Mutations at the interface of a nanobody and a dioxygenase ferredoxin

The starting design is a nanobody (VHH) modelled against the ferredoxin subunit of a bifunctional 3-phenylpropionate/cinnamic acid dioxygenase from a Deltaproteobacteria bacterium. All structures and binding effects described here are computed predictions, not laboratory measurements.

Target: MLIKACRTDQLKPGEALRLNMTPPVAVYRLNDGYYATEDTCTHAQASLAAGDIDLEECTVECPYHASLFDIRTGHVLSLPASRPLKTYPVKVVDNEVFVEVS

Starting design: QVQLQESGGGLVQTGGSLRLSCKASGRTFSIKAMAWSRQAPGKQREFVASITLDVGAEYYSGSVKGRFTVSRDNAKETVYLQMNDLKPEDSAVYYCAAGERDGIIKDEEDADYWGRGTQVTVSS

Modelled complex:
Amino acid sequence: MLIKACRTDQLKPGEALRLNMTPPVAVYRLNDGYYATEDTCTHAQASLAAGDIDLEECTVECPYHASLFDIRTGHVLSLPASRPLKTYPVKVVDNEVFVEVS
Amino acid sequence: QVQLQESGGGLVQTGGSLRLSCKASGRTFSIKAMAWSRQAPGKQREFVASITLDVGAEYYSGSVKGRFTVSRDNAKETVYLQMNDLKPEDSAVYYCAAGERDGIIKDEEDADYWGRGTQVTVSS
Repeated sequence: MLIKACRTDQLKPGEALRLNMTPPVAVYRLNDGYYATEDTCTHAQASLAAGDIDLEECTVECPYHASLFDIRTGHVLSLPASRPLKTYPVKVVDNEVFVEVS
Repeated sequence: QVQLQESGGGLVQTGGSLRLSCKASGRTFSIKAMAWSRQAPGKQREFVASITLDVGAEYYSGSVKGRFTVSRDNAKETVYLQMNDLKPEDSAVYYCAAGERDGIIKDEEDADYWGRGTQVTVSS
């Protein structure tokens, strides 16, 4: 199932948006494209779409406890988080960004 | 024609909270997204939050992310802005905007309709 997130020109590198679904999904624009992960930090009930994005390292930092995740893979890069984020395929079709959920 | 009416502004102390509402009326079936912008004296307009009315995609500017939450009630044709942990820098007239194009509203070109605004003042 594809969920339309935005048009390609609506997110600049370093920006994110939150898909208000269950579970919520964060969509990120990096220099090399669009990525999606679960939005809820695995350590705390915090929105990763509200976290700080490092474009050079391709990471997002949880706003509550500074847990660091690789946006492209969902891997944990720093404590206290210990479980990786679920990632979702992103498709760009006709200048529209879609997240594939199942 | 769509009309937008904001409410909920007021005076609040630093660290406080306010909830703004924006009710849409008229030909509301044509709008696809709504947003909140703000403008303080001598400053440029800043779009701070937007929500799409179909899938509920939420966008926040860097200045408010983590503190503000936009939400919708499609049955009441109303969008809300919950503002928490308010700072003096958040003081501004807040305007509701709506657009007929798909996607979030991030600038004036995305907006087709505007409300009159509601004043938010955050005292130190």

Numbering is sequential along each chain, not by an antibody scheme. In the binder's CDR2, Val55 packs on target Ile3, Glu58 engages target Arg18 and Asn20, and Tyr59 lies against target Leu11 and Glu15. In CDR3, Ile104 and Lys106 meet target Gln10, while Asp102, Lys106 and Asp110 form salt bridges with target Lys4, Glu15 and Arg7, respectively. Framework Lys65 contacts target Ala50 and Gly51.

Mutant 1. Against the starting design, R101D with K106R sharply lowers predicted affinity. Binder Arg101 originally sits near the like-charged target Arg7, and Lys106 bonds to target Gln10 and Glu15. Although Asp101 should remove a repulsion and Arg106 keeps the charge, the model cannot place this mutant reliably, and the cause is unresolved.

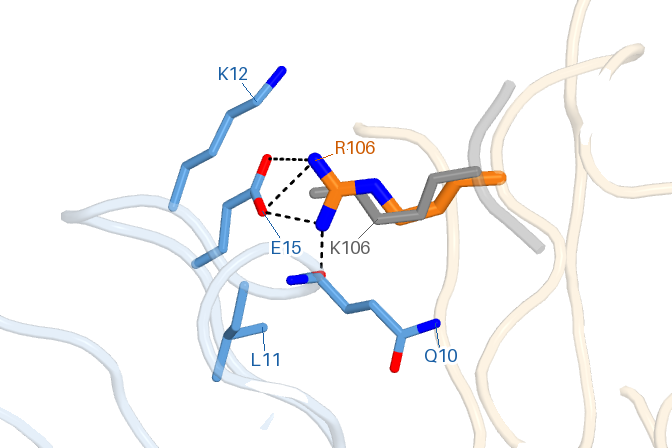
K106R beside target Gln10, Leu11, Lys12 and Glu15, with the old side chain gray, the new one orange and target residues blue. Dashes in these pictures mark polar contacts in a single prediction; some don't hold up in repeat predictions, and the text doesn't count them.

Mutant 2. According to the structural model, G56K with Y59F increases binding. Where Gly56 only grazed the target, Lys56 forms a backbone-to-backbone hydrogen bond with target Asn20. Phe59 still packs on target Leu11 and Glu15 but loses the hydrogen bond to Glu15. Binder Glu58 gains packing on Asn20, and Arg101 is no longer near target Arg7. Neither mutation can be credited alone, and both are carried forward.

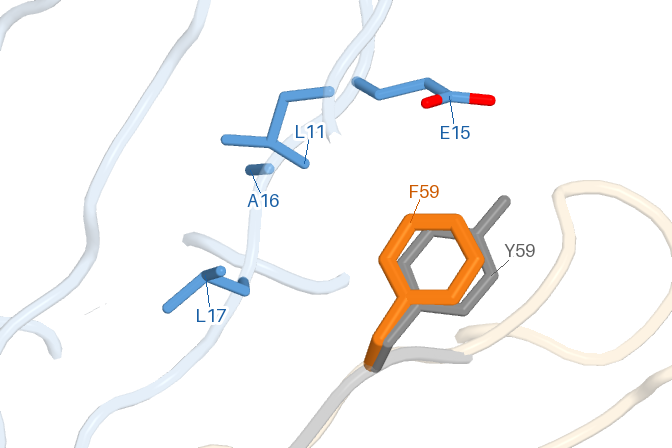
Y59F with target Leu11, Glu15, Ala16 and Leu17.

Mutant 3. As a result of E58N and I104M, predicted affinity falls steeply, and no dependable pose emerges. Binder Glu58 normally makes a salt bridge with target Arg18, which neutral asparagine cannot do. Methionine also replaces the branched Ile104 that packs on target Gln10. Either change could be responsible.

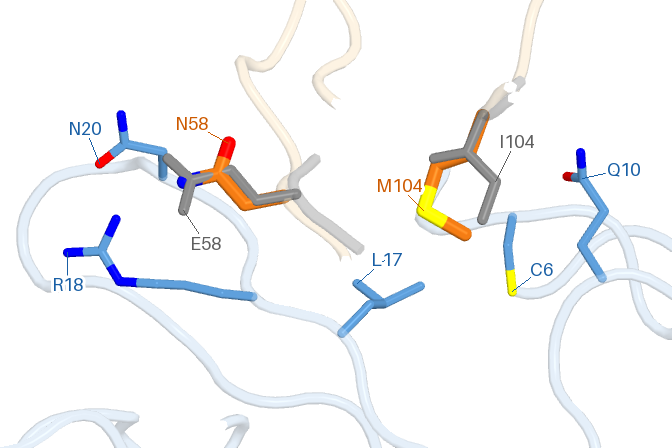
E58N and I104M with target Cys6, Gln10, Arg18 and Asn20.

Mutant 4. With the best design so far as the baseline, E58L with I104V greatly lowers predicted affinity. Leucine offers no charge for target Arg18 and no side-chain hydrogen bond for Asn20, while valine has less reach toward Gln10. These explanations are inferred, as the placement is uncertain.

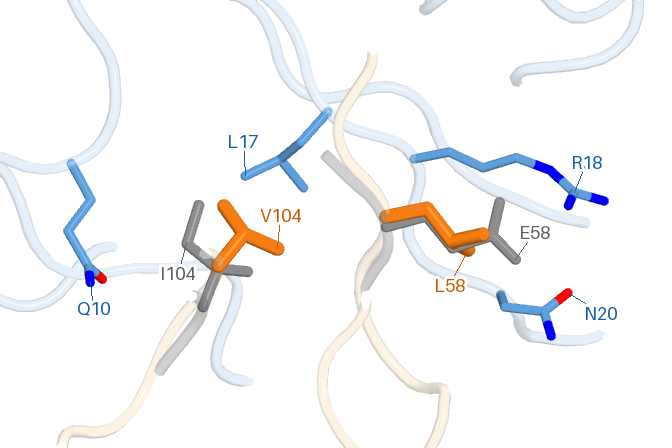
E58L and I104V with target Gln10, Leu17, Arg18 and Asn20.

Mutant 5. In the structural model, A57D strongly decreases binding and leaves no reliable pose. Binder Ala57 lightly touches target Ala5, Leu17, Arg18 and Leu19. A larger, charged side chain probably fits poorly among these mostly nonpolar strand residues.

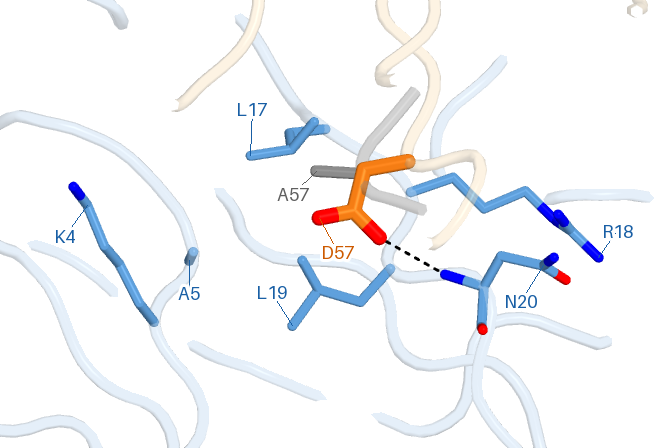
A57D with target Ala5, Leu17, Arg18 and Leu19.

Mutant 6. Following I104D, predicted affinity drops sharply, and the binder's position becomes uncertain. Ile104 packs on target Gln10 and hydrogen-bonds to it through the backbone. Short, charged aspartate is likely a poor substitute for that packing surface.

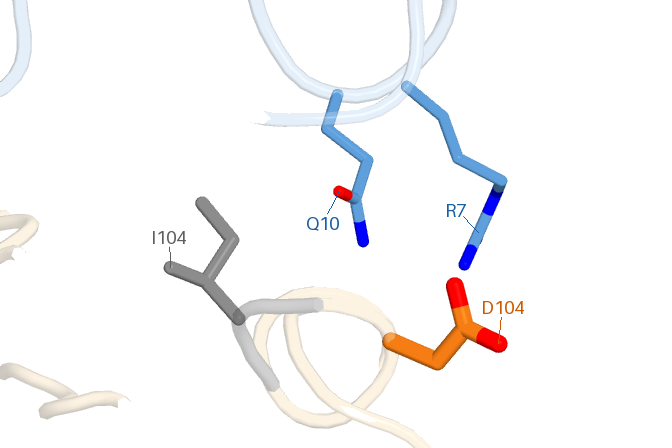
I104D, overlaid on the earlier design's pose, with target Arg7 and Gln10.

Mutant 7. Relative to the best design so far, F59H lowers predicted affinity. His59 packs on target Leu17 but gives up the contacts Phe59 makes with Leu11 and Glu15. The smaller, more polar ring appears to cover this patch less well.

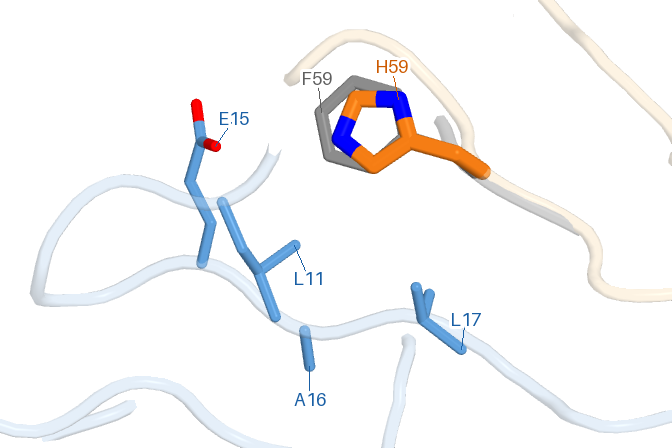
F59H with target Leu11, Glu15, Ala16 and Leu17.

Mutant 8. According to the model, I104N greatly decreases binding. Asn104 retains the backbone hydrogen bond to target Gln10 but no longer packs against it, suggesting that the isoleucine side chain itself matters.

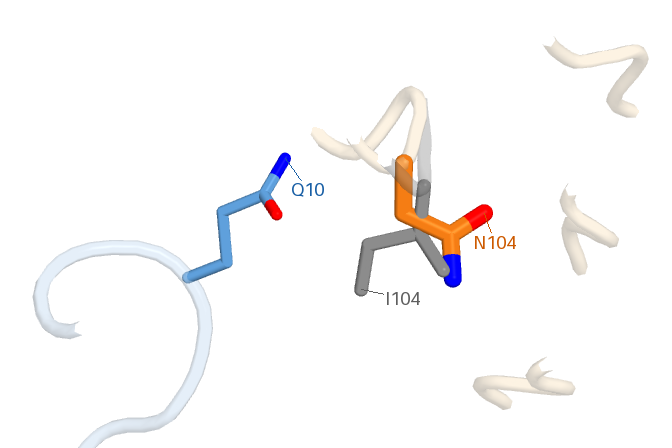
I104N with target Gln10.

Mutant 9. With V55T and A57K, predicted affinity falls steeply, and the model finds no convincing arrangement. Threonine adds a hydroxyl where Val55 packs on target Ile3, and lysine puts a long, charged chain in place of Ala57 near target Leu17 and Leu19. Both plausibly disturb nonpolar contacts, but their effects cannot be separated.

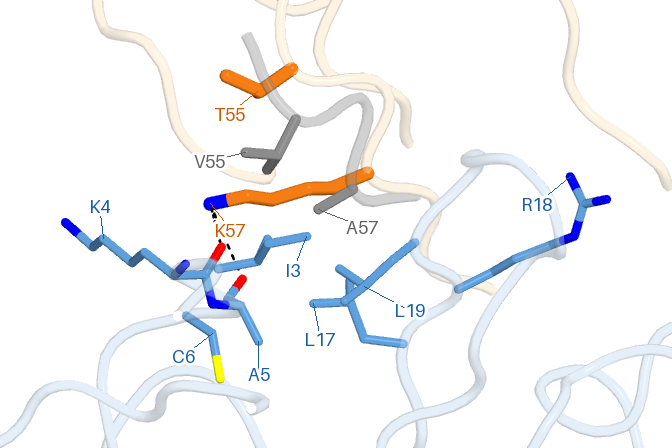
V55T and A57K with target Ile3, Ala5, Leu17 and Leu19.

Mutant 10. Compared with the best design so far, G103T greatly raises predicted affinity and is carried forward. Gly103 only brushed target Gln10, whereas Thr103 hydrogen-bonds to it. Binder Ile104 gains packing on target Cys6, and Asp102 exchanges its salt bridge with target Lys4 for a backbone hydrogen bond. Binder Arg101 returns to the vicinity of target Arg7. The new Gln10 bond and a better-seated CDR3 may together explain the gain.

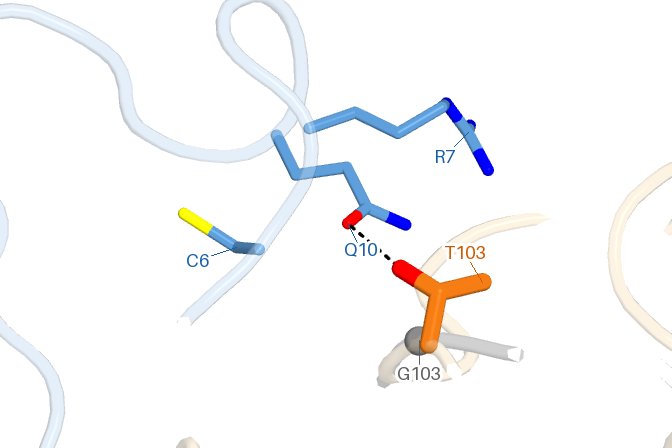
G103T with target Cys6, Arg7 and Gln10.

Mutant 11. The model indicates that E58Q strongly decreases binding. Gln58 keeps the backbone pairing with target Arg18, but the salt bridge becomes an ordinary hydrogen bond, and the bond and packing with Asn20 disappear. Since glutamine is nearly the size of glutamate, the negative charge appears important.

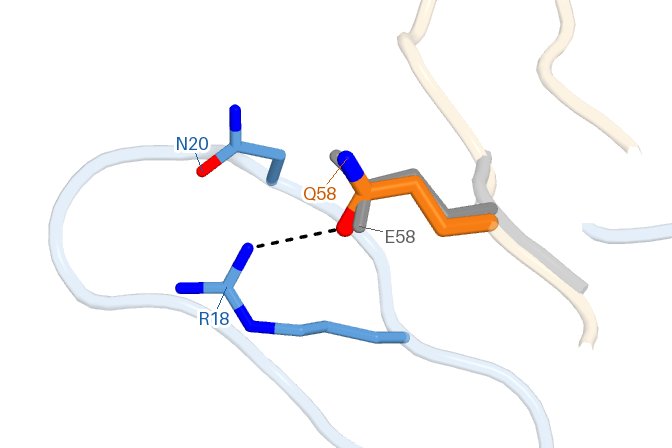
E58Q with target Arg18 and Asn20.

Mutant 12. As a result of F59Y and K106V, predicted affinity decreases sharply. Tyr59 keeps the ring's packing on target Leu11, Glu15 and now Leu17, and restores the hydrogen bond to Glu15. Val106 still packs on target Gln10 but loses lysine's bond to the Gln10 backbone and its salt bridge with Glu15. Those losses are the likelier cause, though neither mutation is tested alone.

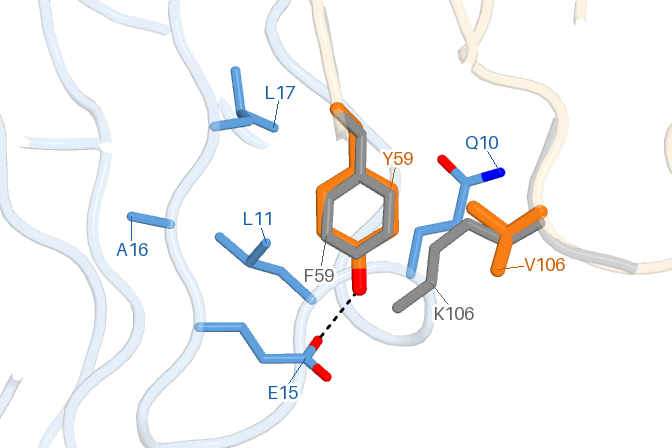
F59Y and K106V with target Gln10, Leu11, Glu15 and Leu17.

Mutant 13. Against the best design so far, T103E lowers predicted affinity. Glu103 forms salt bridges with target Lys4 and Arg7 and packs on Arg7, but it loses the hydrogen bond to Gln10 and approaches the like-charged target Glu96. The added ion pairs apparently fail to repay those costs.

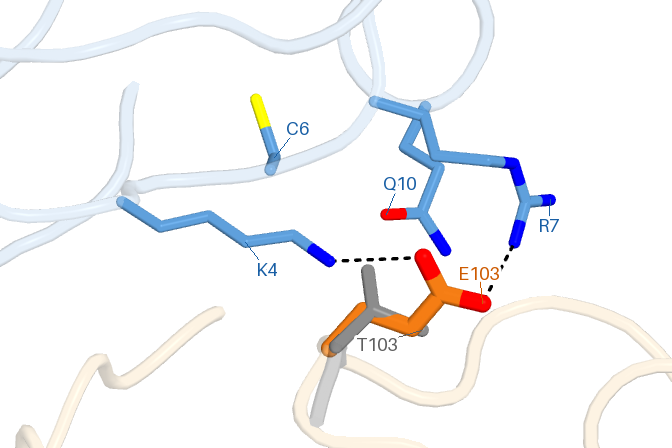
T103E with target Lys4, Cys6, Arg7 and Gln10.

Mutant 14. According to the structural model, D110W greatly decreases binding, with no trustworthy pose. Bulky, neutral tryptophan cannot reproduce the salt bridge between binder Asp110 and target Arg7, and it may also crowd CDR3.

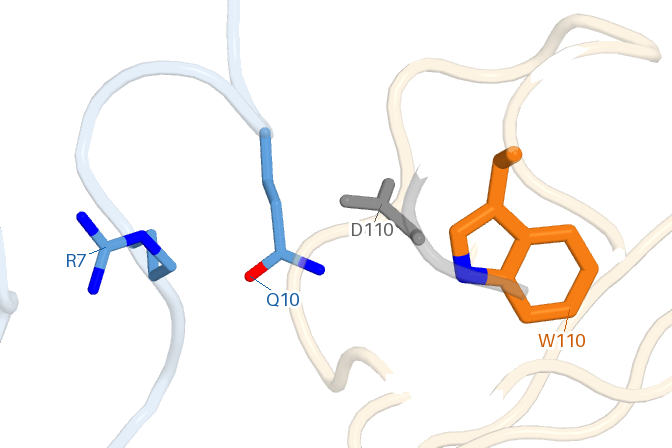
D110W with target Arg7 and Gln10.

Mutant 15. Following A57S, predicted affinity decreases. Ser57 adds a hydrogen bond to the backbone of target Ala5, which alanine only skims, so the contacts alone do not explain the loss. As with aspartate, polarity may be costly in this largely nonpolar spot.

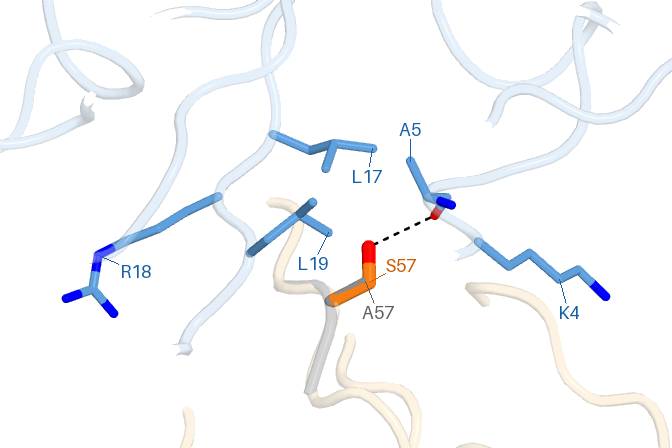
A57S with target Ala5, Leu17, Arg18 and Leu19.

Mutant 16. With the best design so far as the baseline, E58K with I104V sharply lowers predicted affinity, and the pose is unresolved. Lys58 would set a positive charge against target Arg18 in place of a salt bridge, while Val104 shortens the side chain that packs on target Cys6 and Gln10. Both could contribute.

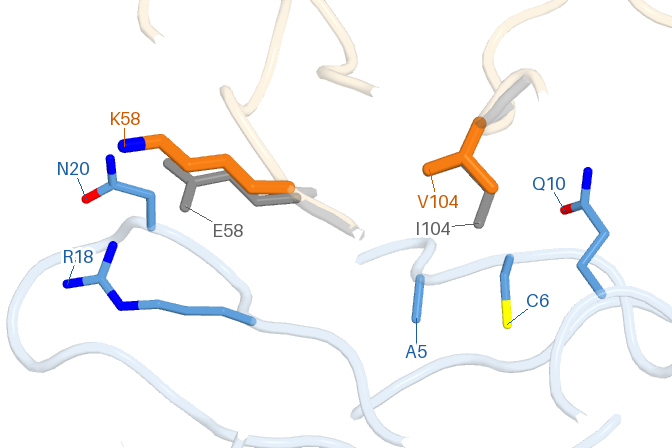
E58K and I104V, overlaid on the earlier design's pose, with target Cys6, Gln10, Arg18 and Asn20.

Mutant 17. In the model, I104V alone strongly decreases binding. The backbone hydrogen bond to target Gln10 survives, but packing on Cys6 and Gln10 is lost. Being nonpolar and branched is evidently insufficient without isoleucine's extra carbon. This also means that the losses in mutants 4 and 16 cannot be pinned on position 58.

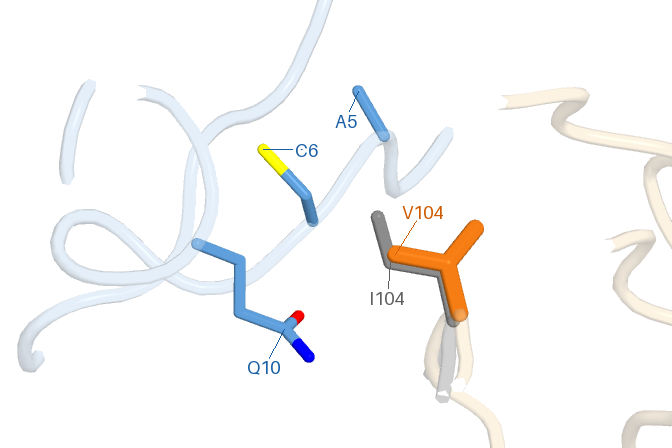
I104V with target Ala5, Cys6 and Gln10.

Mutant 18. With E58Q and I104Y, predicted affinity drops steeply, and the model cannot settle on a placement. Tyrosine may be too large for the space Ile104 fills beside target Cys6 and Gln10. However, E58Q, which removes the salt bridge to target Arg18, already causes a large predicted loss alone, so tyrosine's effect is unknown.

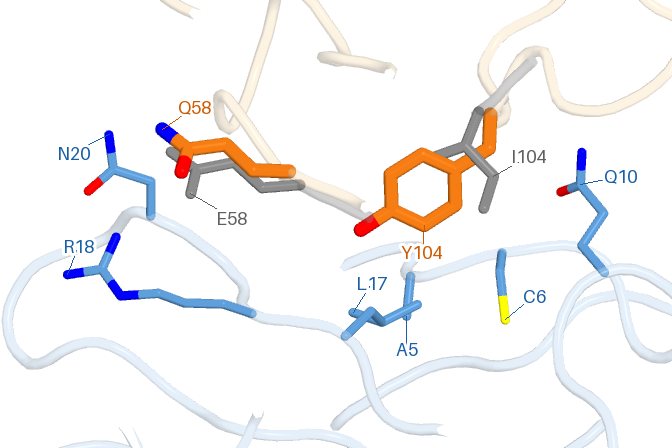
E58Q and I104Y with target Cys6, Gln10, Arg18 and Asn20.

Mutant 19. Relative to the best design so far, D102N with T103I greatly lowers predicted affinity. Asn102 keeps the backbone hydrogen bond to target Lys4. Ile103 packs on target Arg7 and Gln10 but cannot make threonine's hydrogen bond, and binder Ile104 loses its packing on target Cys6. The missing hydroxyl is a plausible cause, although the charge removed at position 102 may also matter.

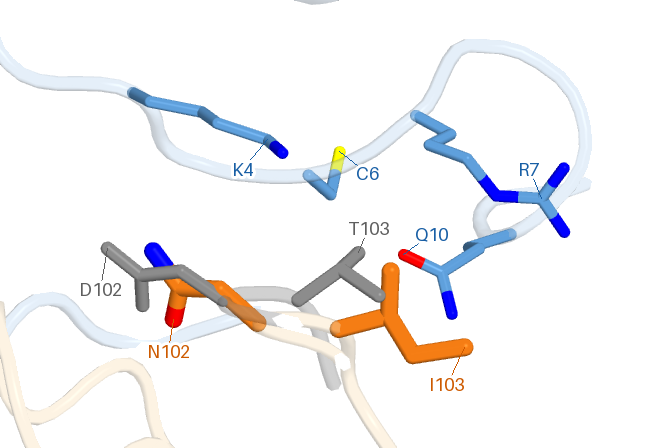
D102N and T103I with target Lys4, Cys6, Arg7 and Gln10.

The best design overall is mutant 10, which carries G56K, Y59F and G103T. Its interface is modelled with confidence, and its predicted binding is far stronger than that of the starting design.

Final design: QVQLQESGGGLVQTGGSLRLSCKASGRTFSIKAMAWSRQAPGKQREFVASITLDVKAEFYSGSVKGRFTVSRDNAKETVYLQMNDLKPEDSAVYYCAAGERDTIIKDEEDADYWGRGTQVTVSS

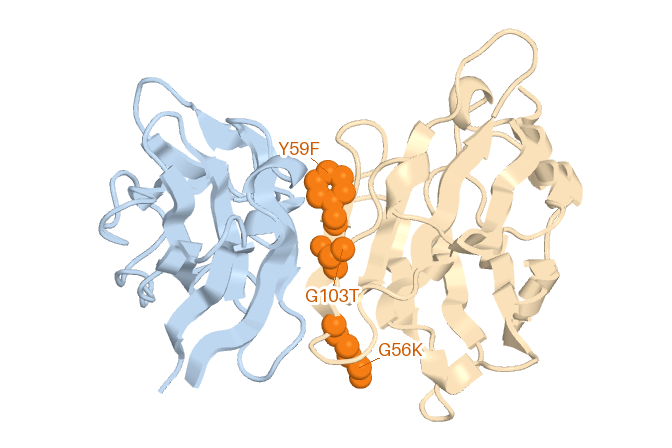
The whole final complex, with the target pale blue, the binder pale orange and side chains that differ from the start shown as orange spheres.

For this target, the predictions favor a CDR2 that pairs its backbone with target Arg18 and Asn20 through binder positions 58 and 56. They favor glutamate at 58 to meet Arg18, a small nonpolar alanine at 57, and phenylalanine over histidine at 59, against target Leu11, Glu15 and Leu17.

In CDR3, they favor threonine at 103 to hydrogen-bond with target Gln10, isoleucine at 104 to pack on Cys6 and Gln10, and aspartate at 110 opposite Arg7. Lysine at 106, linking target Gln10 and Glu15, also appears preferred, though it is changed only alongside other mutations.

The predictions disfavor neutralizing Glu58, adding polarity at 57, shrinking Ile104 or making it polar, and replacing Asp110 with a bulky aromatic. They also caution that an extra hydrogen bond or salt bridge need not help when it puts a polar group in a nonpolar spot or displaces an existing contact.